A phenylalanine stands out at this site, an aromatic ring in a loop on a surface otherwise rich in charged and polar side chains. It belongs to a DUF6985 domain-containing protein from an unclassified Nostoc, and the binder is an antibody Fv. The structures and binding effects below, however plausible, are computed and have not been measured.

Target sequence: MKPDTLEKVLATLRTDNFGAIEASIYFAKFDKNVRLAVDKELDAYDKRCIQTFFAWGETLFTKLQQASFQYYQAHLDSIGEPIEIASAEIWNHCQPMNIHFLSSQQDSLSTFIDVELECDWEIEHGMQWLVKNTDELVFVAPYNGHADPDCKLDLSWWNFA

Starting binder: VH: QVQLQQPGAELVKPGASVKMSCKASGYTFYPNFITWVKQRPGQGLEWIGDIITDKGKTNYNEKFKSKATLTVDTSSSTAYMQLRSLTSEDSAVYYCARSPPGPFSSRGIMYYWGQGTSVTVSS VL: DIVLTQSPVSLAVSLGQRATISCRASESVVRDGDTFLYWYQQKPGQAPKLLIYRASKLKSGIPARFSGSGSRTDFTLTIHPVEADDVATYYCQQYVDGITTFGGGTKLEIK

Co-folded model of the target and the binder:
Amino acid sequence: MKPDTLEKVLATLRTDNFGAIEASIYFAKFDKNVRLAVDKELDAYDKRCIQTFFAWGETLFTKLQQASFQYYQAHLDSIGEPIEIASAEIWNHCQPMNIHFLSSQQDSLSTFIDVELECDWEIEHGMQWLVKNTDELVFVAPYNGHADPDCKLDLSWWNFA
Amino acid sequence: QVQLQQPGAELVKPGASVKMSCKASGYTFYPNFITWVKQRPGQGLEWIGDIITDKGKTNYNEKFKSKATLTVDTSSSTAYMQLRSLTSEDSAVYYCARSPPGPFSSRGIMYYWGQGTSVTVSS
Amino acid sequence: DIVLTQSPVSLAVSLGQRATISCRASESVVRDGDTFLYWYQQKPGQAPKLLIYRASKLKSGIPARFSGSGSRTDFTLTIHPVEADDVATYYCQQYVDGITTFGGGTKLEIK
Repeated sequence: MKPDTLEKVLATLRTDNFGAIEASIYFAKFDKNVRLAVDKELDAYDKRCIQTFFAWGETLFTKLQQASFQYYQAHLDSIGEPIEIASAEIWNHCQPMNIHFLSSQQDSLSTFIDVELECDWEIEHGMQWLVKNTDELVFVAPYNGHADPDCKLDLSWWNFA
Repeated sequence: QVQLQQPGAELVKPGASVKMSCKASGYTFYPNFITWVKQRPGQGLEWIGDIITDKGKTNYNEKFKSKATLTVDTSSSTAYMQLRSLTSEDSAVYYCARSPPGPFSSRGIMYYWGQGTSVTVSS
Repeated sequence: DIVLTQSPVSLAVSLGQRATISCRASESVVRDGDTFLYWYQQKPGQAPKLLIYRASKLKSGIPARFSGSGSRTDFTLTIHPVEADDVATYYCQQYVDGITTFGGGTKLEIK
């Protein structure tokens, strides 16, 4: 099944072995179902995030391509290795593995969607995207366990957003 | 980078309990996923259970539910496994292993391994 | 629980030749488009070491002569060319639905 609507995502709700609620959501850019982490029952905010996620389009993905490629470049530079892939090829070298919806204390009207990706150039930390609404990058960097939708931009100096 | 330190050997009597440690170093403050694995001499690998270090949530192989207790001390980045009611069948090497802190799907990957604790149960 | 069956139990391969190790799962190990099948090498007296993740992806630092392939239930680890350093026992492992199981292991020796 391809959970590409709110109703289909809700139909995938299940409990994992640790008692957390999760679902599956279709990520059209990657033609892939992705785990959606939910700490409790899906609420109105979560449903807004699901609708926002399905509204993501090429404006956003152009920004994500550029930011993700900058992370790739910076990582290779930090280990002294030459660039071997082009910017447009970055999509062949990463894939989304998990999605969270994050609440902001400062901005209750916007949606904040966290995407955790596996990437070929850095398997230990991968890549993390934090996206506000449909087109604003908050964070693009190695996953370090922190995502803060509220303007504490000191979370990571590795932020290519 | 990440190292998992385990005591090398434990000699114990039948019917006793043993508690062994798995101390992580070179890690960040992320939650991580610790898996425990048993290997008897000349035998294959057997999954005991998993623990998530930030909240101490556990998931056990049913075979080991009455034998093993997994705990964590987050302040010291140390996971523990206690084995109870020891018999000769419990003589084995016990490994801890850790997934990377990255994407959720990296859970279950035993990317980093401790050197193992050799438990010998003798009368 | 998903049972992983490895074959052969042991094999002897001449230096420079190809070793092929099979792992068959009793059920699909694909969830949400991801394959949860892993390969480990264990040398005598040592802890296991990850070789292959996601059925076919080579862990950084592992020589390219190791490769993994397969789909859903049928998986293969290939070592070509075999070197003396490859004497070890090889295990497949799956992690779906919160449950880890291992294959029984395949011992590789040099002929």

Numbering runs sequentially along each chain. Binder residues are marked heavy or light, and all others are the target's.

## Mutant 1: heavy Y30S + heavy Y112H

These tyrosines sit in CDR-H1 and CDR-H3. The starting design has no reliable pose, so neither has a known partner. The binder carrying both substitutions is predicted to underperform the start. It also lacks a reliable pose, leaving no contacts to explain why.

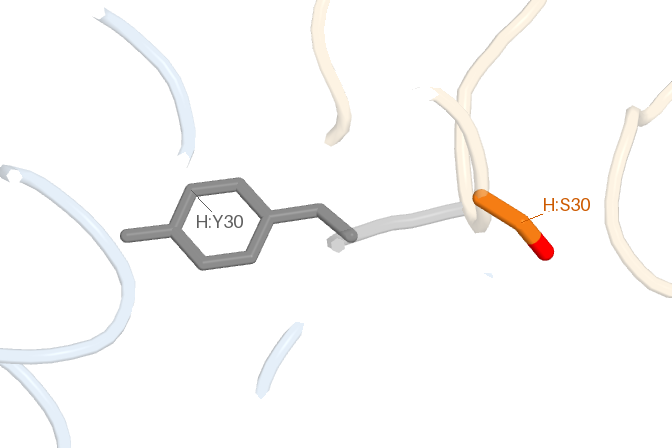
Heavy Y30S, with no target residue near enough to draw; close-ups show the old side chain in gray, the new in orange and the target in blue. Here and below, any dashes link polar atoms that lie close in one sampled model; some don't hold up in repeat predictions, and the text doesn't count them.

## Mutant 2: heavy P101E

A rigid CDR-H3 proline with no assignable contacts becomes a flexible acid. If this goes ahead, the starting design is expected to remain the better binder. The pose stays uncertain, though the proline may help shape the loop.

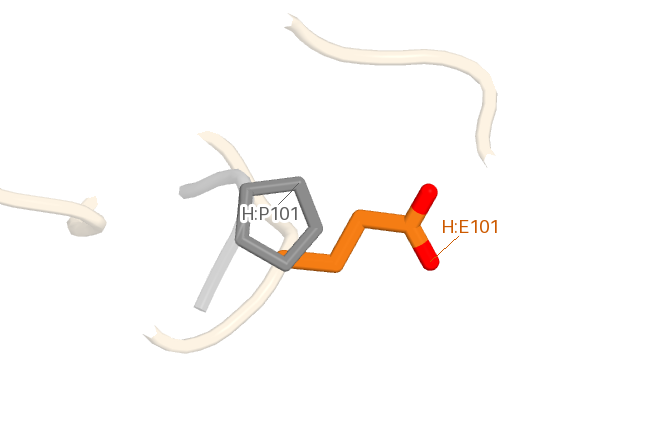
Heavy P101E, with no target residue within drawing range.

## Mutant 3: light D34Y

This puts a large aromatic in place of a CDR-L1 aspartate whose partners are unknown. There is reason to expect weaker binding, but no trustworthy interface emerges to interpret.

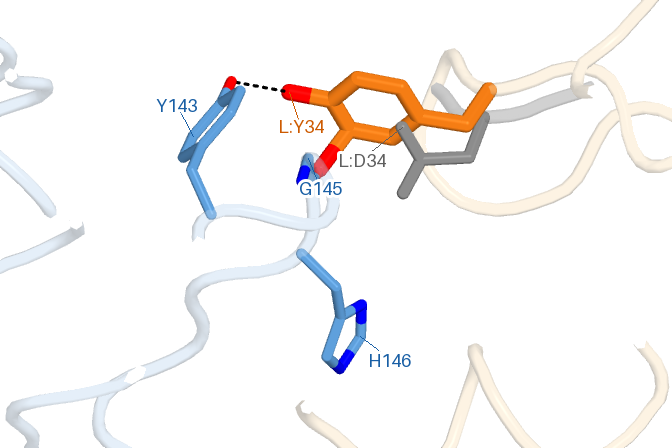
Light D34Y with target Tyr143, Gly145 and His146.

## Mutant 4: heavy R107N

A CDR-H3 arginine, also without defined contacts, becomes shorter and neutral. With this substitution, predicted affinity falls. Losing the charge or the reach could matter, but the pose is too uncertain to say.

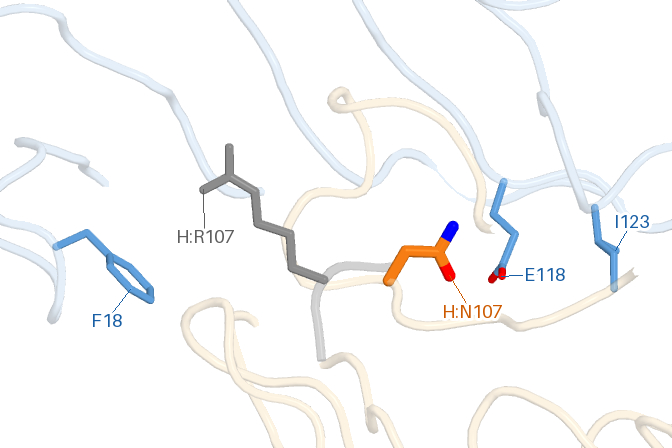
Heavy R107N with target Phe18, Glu118 and Ile123.

## Mutant 5: heavy D50L + heavy G102A + light R54D

CDR-H2 loses an acid, CDR-H3 loses a glycine and CDR-L2 has a charge reversed, all at positions with no established contacts. This mutant is predicted to underperform the start. With three substitutions and still no dependable pose, the cause is open.

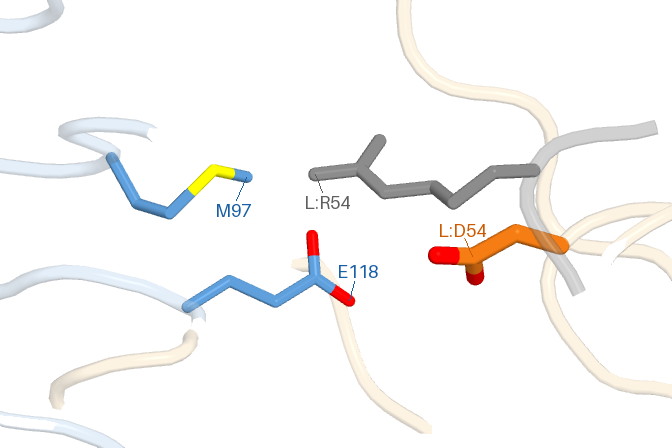
Light R54D with target Met97 and Glu118.

## Mutant 6: heavy I52L + light D32F

A CDR-H2 isoleucine becomes its isomer and a CDR-L1 aspartate becomes aromatic; neither old residue can be placed against the target. With this pair, the start is expected to be outperformed by a wide margin, and both substitutions are kept.

A confident pose now appears. Light Phe32 lies against Glu22, Ser24 and Arg35 on the target's strands, while heavy Leu52 makes no consistent contact. A ring can rest on the aliphatic parts of these side chains, whereas aspartate might be repelled by Glu22. That makes light D32F the likelier contributor, although it is never tested alone.

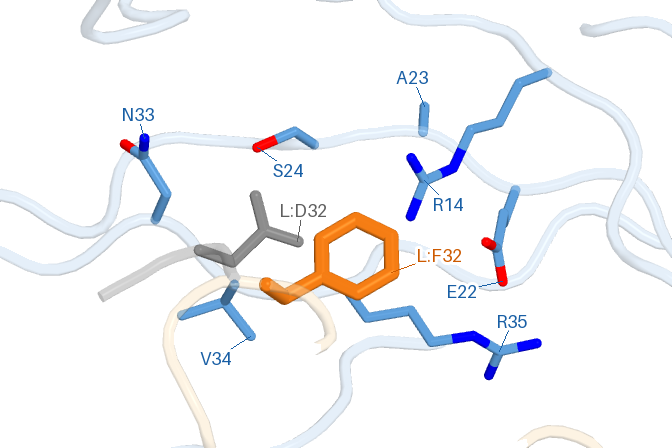
Light D32F with target Arg14, Glu22, Ser24 and Arg35 among its neighbors.

## Mutant 7: light G33D

The next CDR-L1 residue is a glycine with no lasting target contact. There is reason to expect that aspartate here strengthens binding, and it is carried forward.

Light Asp33 packs against Asn33 and hydrogen bonds to its backbone. Elsewhere, light Lys59 meets Ile123, while hydrogen bonds from heavy Asp54 to His146 and light Asp97 to Asn17 disappear. The gain probably comes from a short acceptor anchoring the loop to the target's main chain.

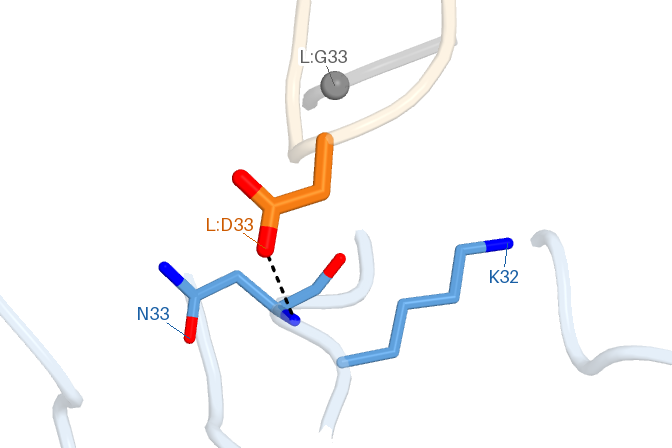
Light G33D with target Lys32 and Asn33.

## Mutant 8: heavy F33Q + light D34T + light G98D

Heavy Phe33 in CDR-H1 has no steady partner. Light Asp34 forms a salt bridge with Lys32 and rests on Met97, and light Gly98 in CDR-L3 grazes Phe18. Through these substitutions predicted affinity rises, so all three stay.

Light Thr34 keeps Met97 and now hydrogen bonds to Lys32. Light Asp98 packs against Asn17 and Phe18 and bonds to the Asn17 backbone, despite the like charge of Asp16 nearby. Heavy Gln33 only brushes Phe18, but heavy Asp50 and heavy Leu52 now close on that ring. A better grip on this loop plausibly outweighs the lost salt bridge, though the credit cannot be divided.

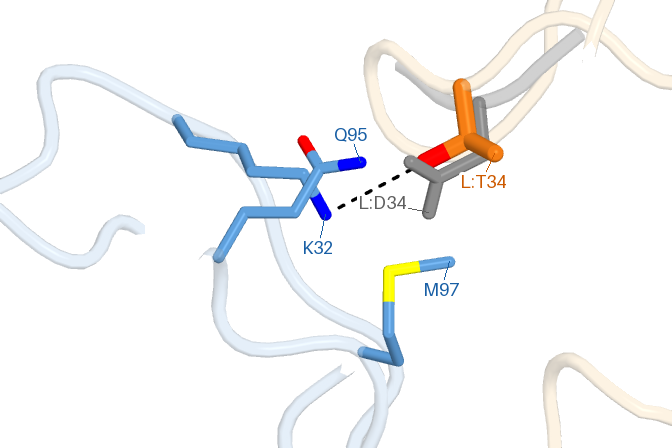
Light D34T with target Lys32, Gln95 and Met97.

## Mutant 9: heavy P103D + light D97P

Heavy Pro103 in CDR-H3 rests on Glu116. Light Asp97 in CDR-L3 has a salt bridge to Arg14 and a backbone hydrogen bond to Asn17. The binder with both substitutions is predicted to outperform the best design so far, and replaces it.

Heavy Asp103 hydrogen bonds to Glu116 through its backbone, and heavy Ser105 joins in packing there. Light Pro97 hardly reaches Asn17, while light Arg31 gains a salt bridge to Glu22 but sits near Arg14. Proline has no backbone NH, so replacing heavy Pro103 may supply a donor worth the cost of putting two acids together. Neither substitution is isolated.

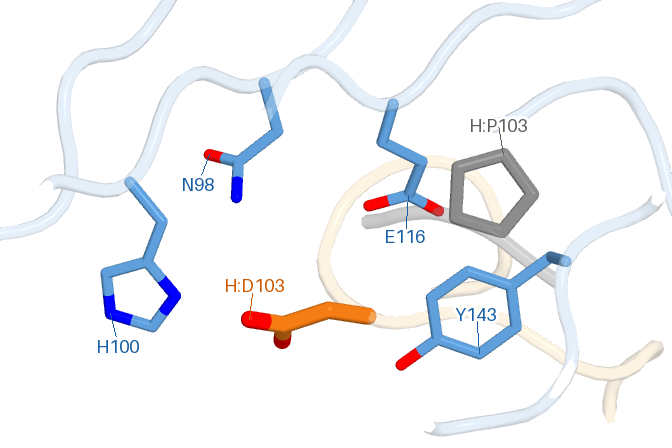
Heavy P103D with target Asn98, His100, Glu116 and Tyr143.

## Mutant 10: heavy Y30E + light Y53F

Heavy Tyr30 lies against His125, Tyr143 and Asn144, and the framework residue light Tyr53 against Ile123. If these substitutions go ahead, the best design so far is expected to be roughly matched, so they are not adopted.

Light Phe53 keeps Ile123, suggesting the hydroxyl is dispensable. Heavy Glu30 only skims Tyr143, Asn144 and Gly145, but heavy Phe29 takes over at His125, which may compensate.

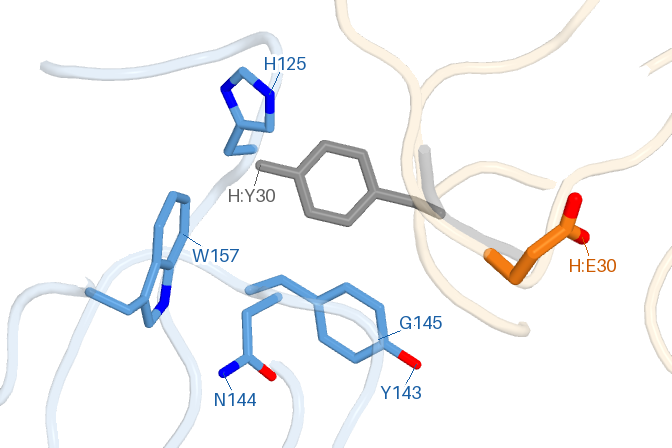
Heavy Y30E with target His125, Tyr143, Asn144, Gly145 and Trp157.

## Mutant 11: heavy Y112N + light D33Q

Heavy Tyr112 hydrogen bonds to Glu124. Light Asp33 touches Lys32 and Asn33 and bonds to the latter's backbone. There is reason to expect much weaker binding from this pair, and it is dropped.

No reliable pose survives. Asparagine may be too short to reach Glu124, and glutamine is longer than aspartate and uncharged, so two separate anchors may fail at once.

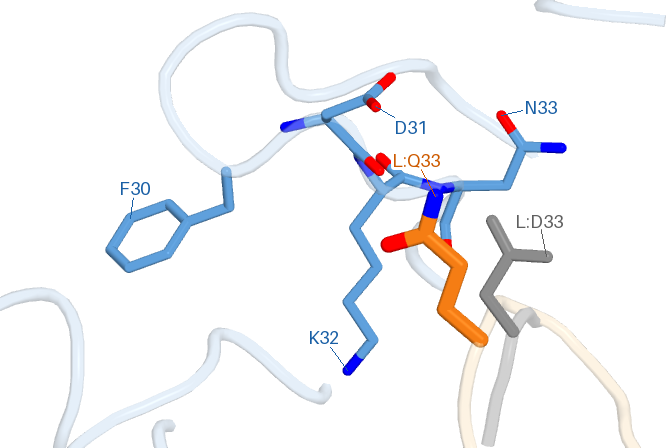
Light D33Q with target Phe30, Asp31, Lys32 and Asn33.

## Mutant 12: heavy D50W + light D98N

Heavy Asp50 contacts Phe18, and light Asp98 holds the Asn17 backbone close to Asp16. With these substitutions predicted affinity falls, and neither is kept.

Both new residues touch Phe18, but the bond to Asn17 is gone, as are the contacts of heavy Leu52 with Phe18 and heavy Asn59 with Asn17. Heavy Phe104 also loses its backbone bond to Glu116. Tryptophan may crowd the site, or asparagine may be the poorer acceptor; relieving the repulsion with Asp16 does not make up for it.

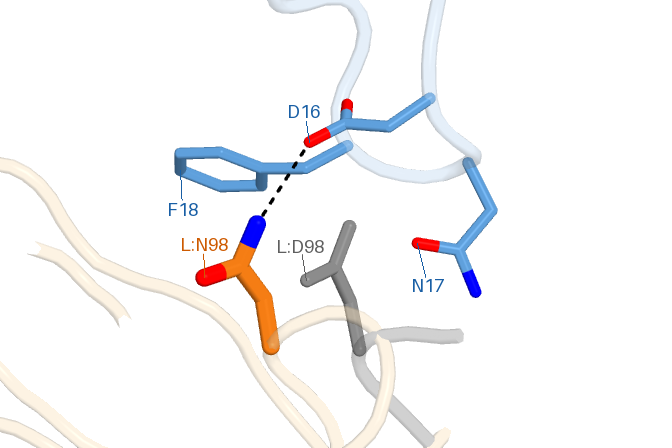
Light D98N with target Asp16, Asn17 and Phe18.

## Mutant 13: heavy N59I + heavy Y112N

Heavy Asn59 in CDR-H2 packs against Asn17 and Phe18, and heavy Tyr112 bonds to Glu124. This mutant is predicted to underperform the best design so far, which stays.

Heavy Ile59 keeps both contacts, whereas heavy Asn112 loses touch with the target. Heavy Arg98 forms a salt bridge to Glu124, apparently without compensating. The missing tyrosine is the natural suspect, since mutant 11 shares that substitution, but both mutants carry a second change.

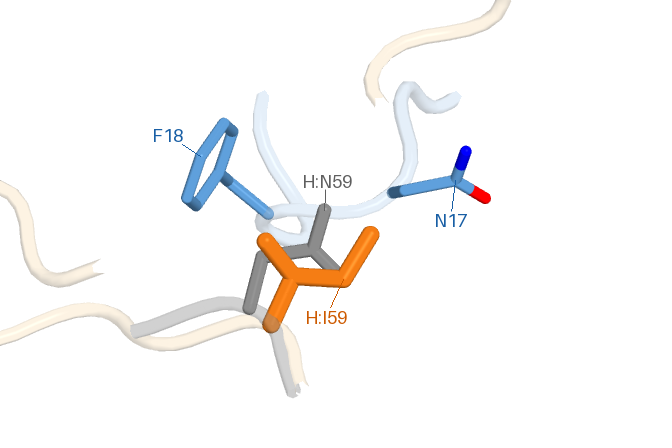
Heavy N59I with target Asn17 and Phe18.

## Mutant 14: heavy Y111K

Heavy Tyr111 in CDR-H3 packs against Glu124, and lysine offers the complementary charge. If this goes ahead, the best design so far is expected to remain by far the better binder.

Heavy Lys111 touches Ile123 and Glu124, but the new salt bridge to Glu124 comes from heavy Arg98. The pose shifts, and heavy Asp50 and heavy Leu52 leave Phe18. The ring probably helps set the binder's orientation in a way a flexible chain cannot.

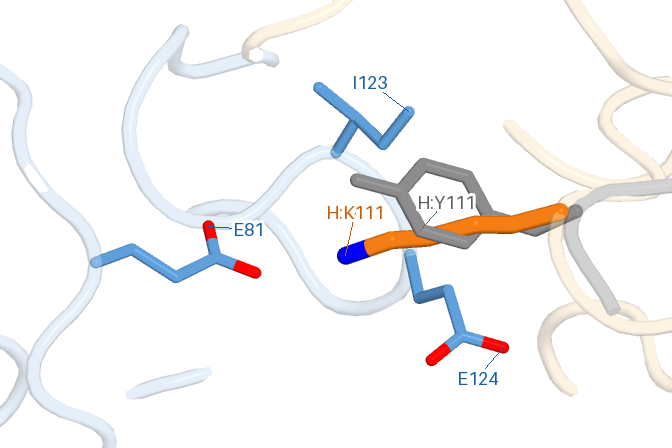
Heavy Y111K with target Glu81, Ile123 and Glu124.

## Mutant 15: heavy P31G + light R31N

Heavy Pro31 in CDR-H1 rests on Gly145. Light Arg31 in CDR-L1 pairs with Glu22, near the like-charged Arg14. There is reason to expect these substitutions to weaken binding greatly, and they are discarded.

The binder shifts, with heavy Gly31 just brushing His125 and Asn144 and light Asn31 moving onto Phe18. New polar contacts form at His125, His146 and Glu124, but heavy Asp50 and heavy Leu52 again lose Phe18. A looser loop, the missing Glu22 salt bridge or both could be responsible.

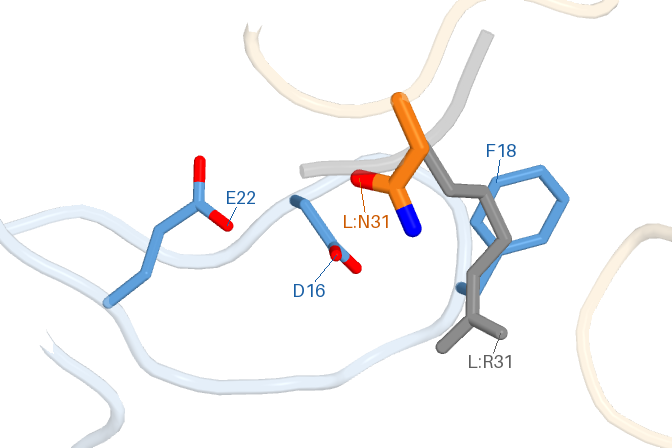
Light R31N with target Asp16, Phe18 and Glu22.

## Mutant 16: light Y53F + light L58Y + light D98G

Light Tyr53 packs against Ile123, light Leu58 in CDR-L2 grazes it, and light Asp98 bonds to the Asn17 backbone. Through these substitutions predicted affinity falls sharply, so none is kept.

The Ile123 contacts look unchanged, but light Gly98 gives up Asn17 and only skims Phe18. Heavy-chain contacts with Asn17, Phe18 and Glu116 go too. Since light Y53F appears tolerated in mutant 10, and mutant 12 also suffers without light Asp98, losing that aspartate is the likeliest cause, though light L58Y is not excluded.

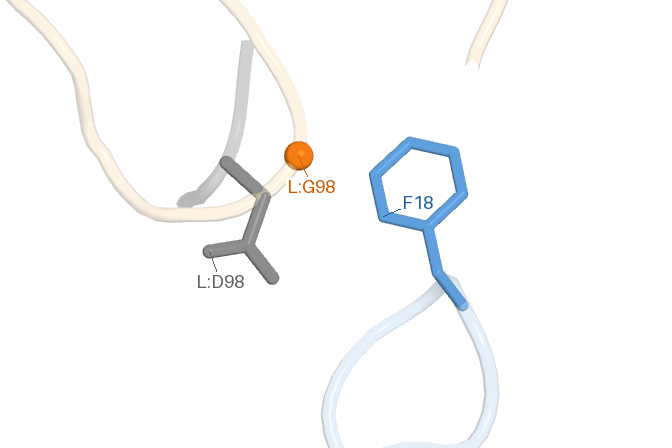
Light D98G with target Phe18.

## What this target wants

The best design overall is mutant 9, predicted to bind far better than the start and with a confident interface. It carries heavy F33Q + I52L + P103D and light D32F + G33D + D34T + D97P + G98D.

Final binder: VH: QVQLQQPGAELVKPGASVKMSCKASGYTFYPNQITWVKQRPGQGLEWIGDILTDKGKTNYNEKFKSKATLTVDTSSSTAYMQLRSLTSEDSAVYYCARSPPGDFSSRGIMYYWGQGTSVTVSS VL: DIVLTQSPVSLAVSLGQRATISCRASESVVRFDTTFLYWYQQKPGQAPKLLIYRASKLKSGIPARFSGSGSRTDFTLTIHPVEADDVATYYCQQYVPDITTFGGGTKLEIK

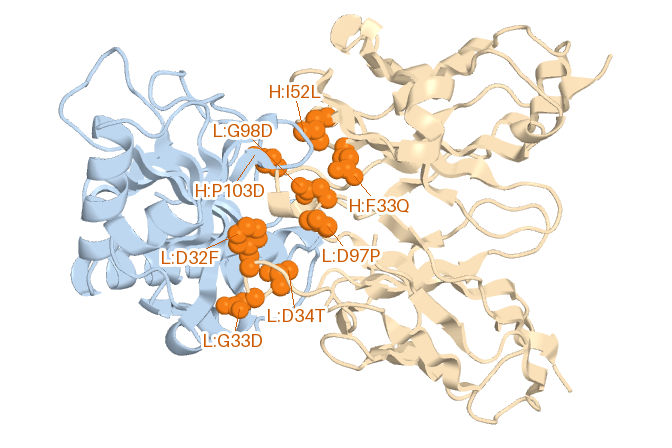
The final complex, with the target pale blue, the binder pale orange and side chains that differ from the start as orange spheres.

The predictions favor an aromatic at light 32 against Glu22, Ser24 and Arg35, and short acceptors, here aspartates, at light 33 and light 98 for the backbones of Asn33 and Asn17. They favor keeping Phe18 surrounded by heavy Asp50, Leu52, Lys57, Asn59 and Arg107. Glu116 takes backbone hydrogen bonds from heavy 103 to 105, and Glu124 suits tyrosines at heavy 111 and 112. Single substitutions support light Asp33 and heavy Tyr111 most directly.

Positive side chains complete the modelled interface: light Arg31 pairs with Glu22, light Arg54 with Glu118, light Lys57 with Asp120 and heavy Arg107 with Asp16. Heavy 30 and the hydroxyl of light Tyr53 appear more forgiving.

The predictions argue against trading the CDR-H3 tyrosines for smaller or flexible polar residues, against giving up a backbone hydrogen bond just to remove a nearby like charge, and against changes that loosen the hold on Phe18, even when they add a salt bridge elsewhere.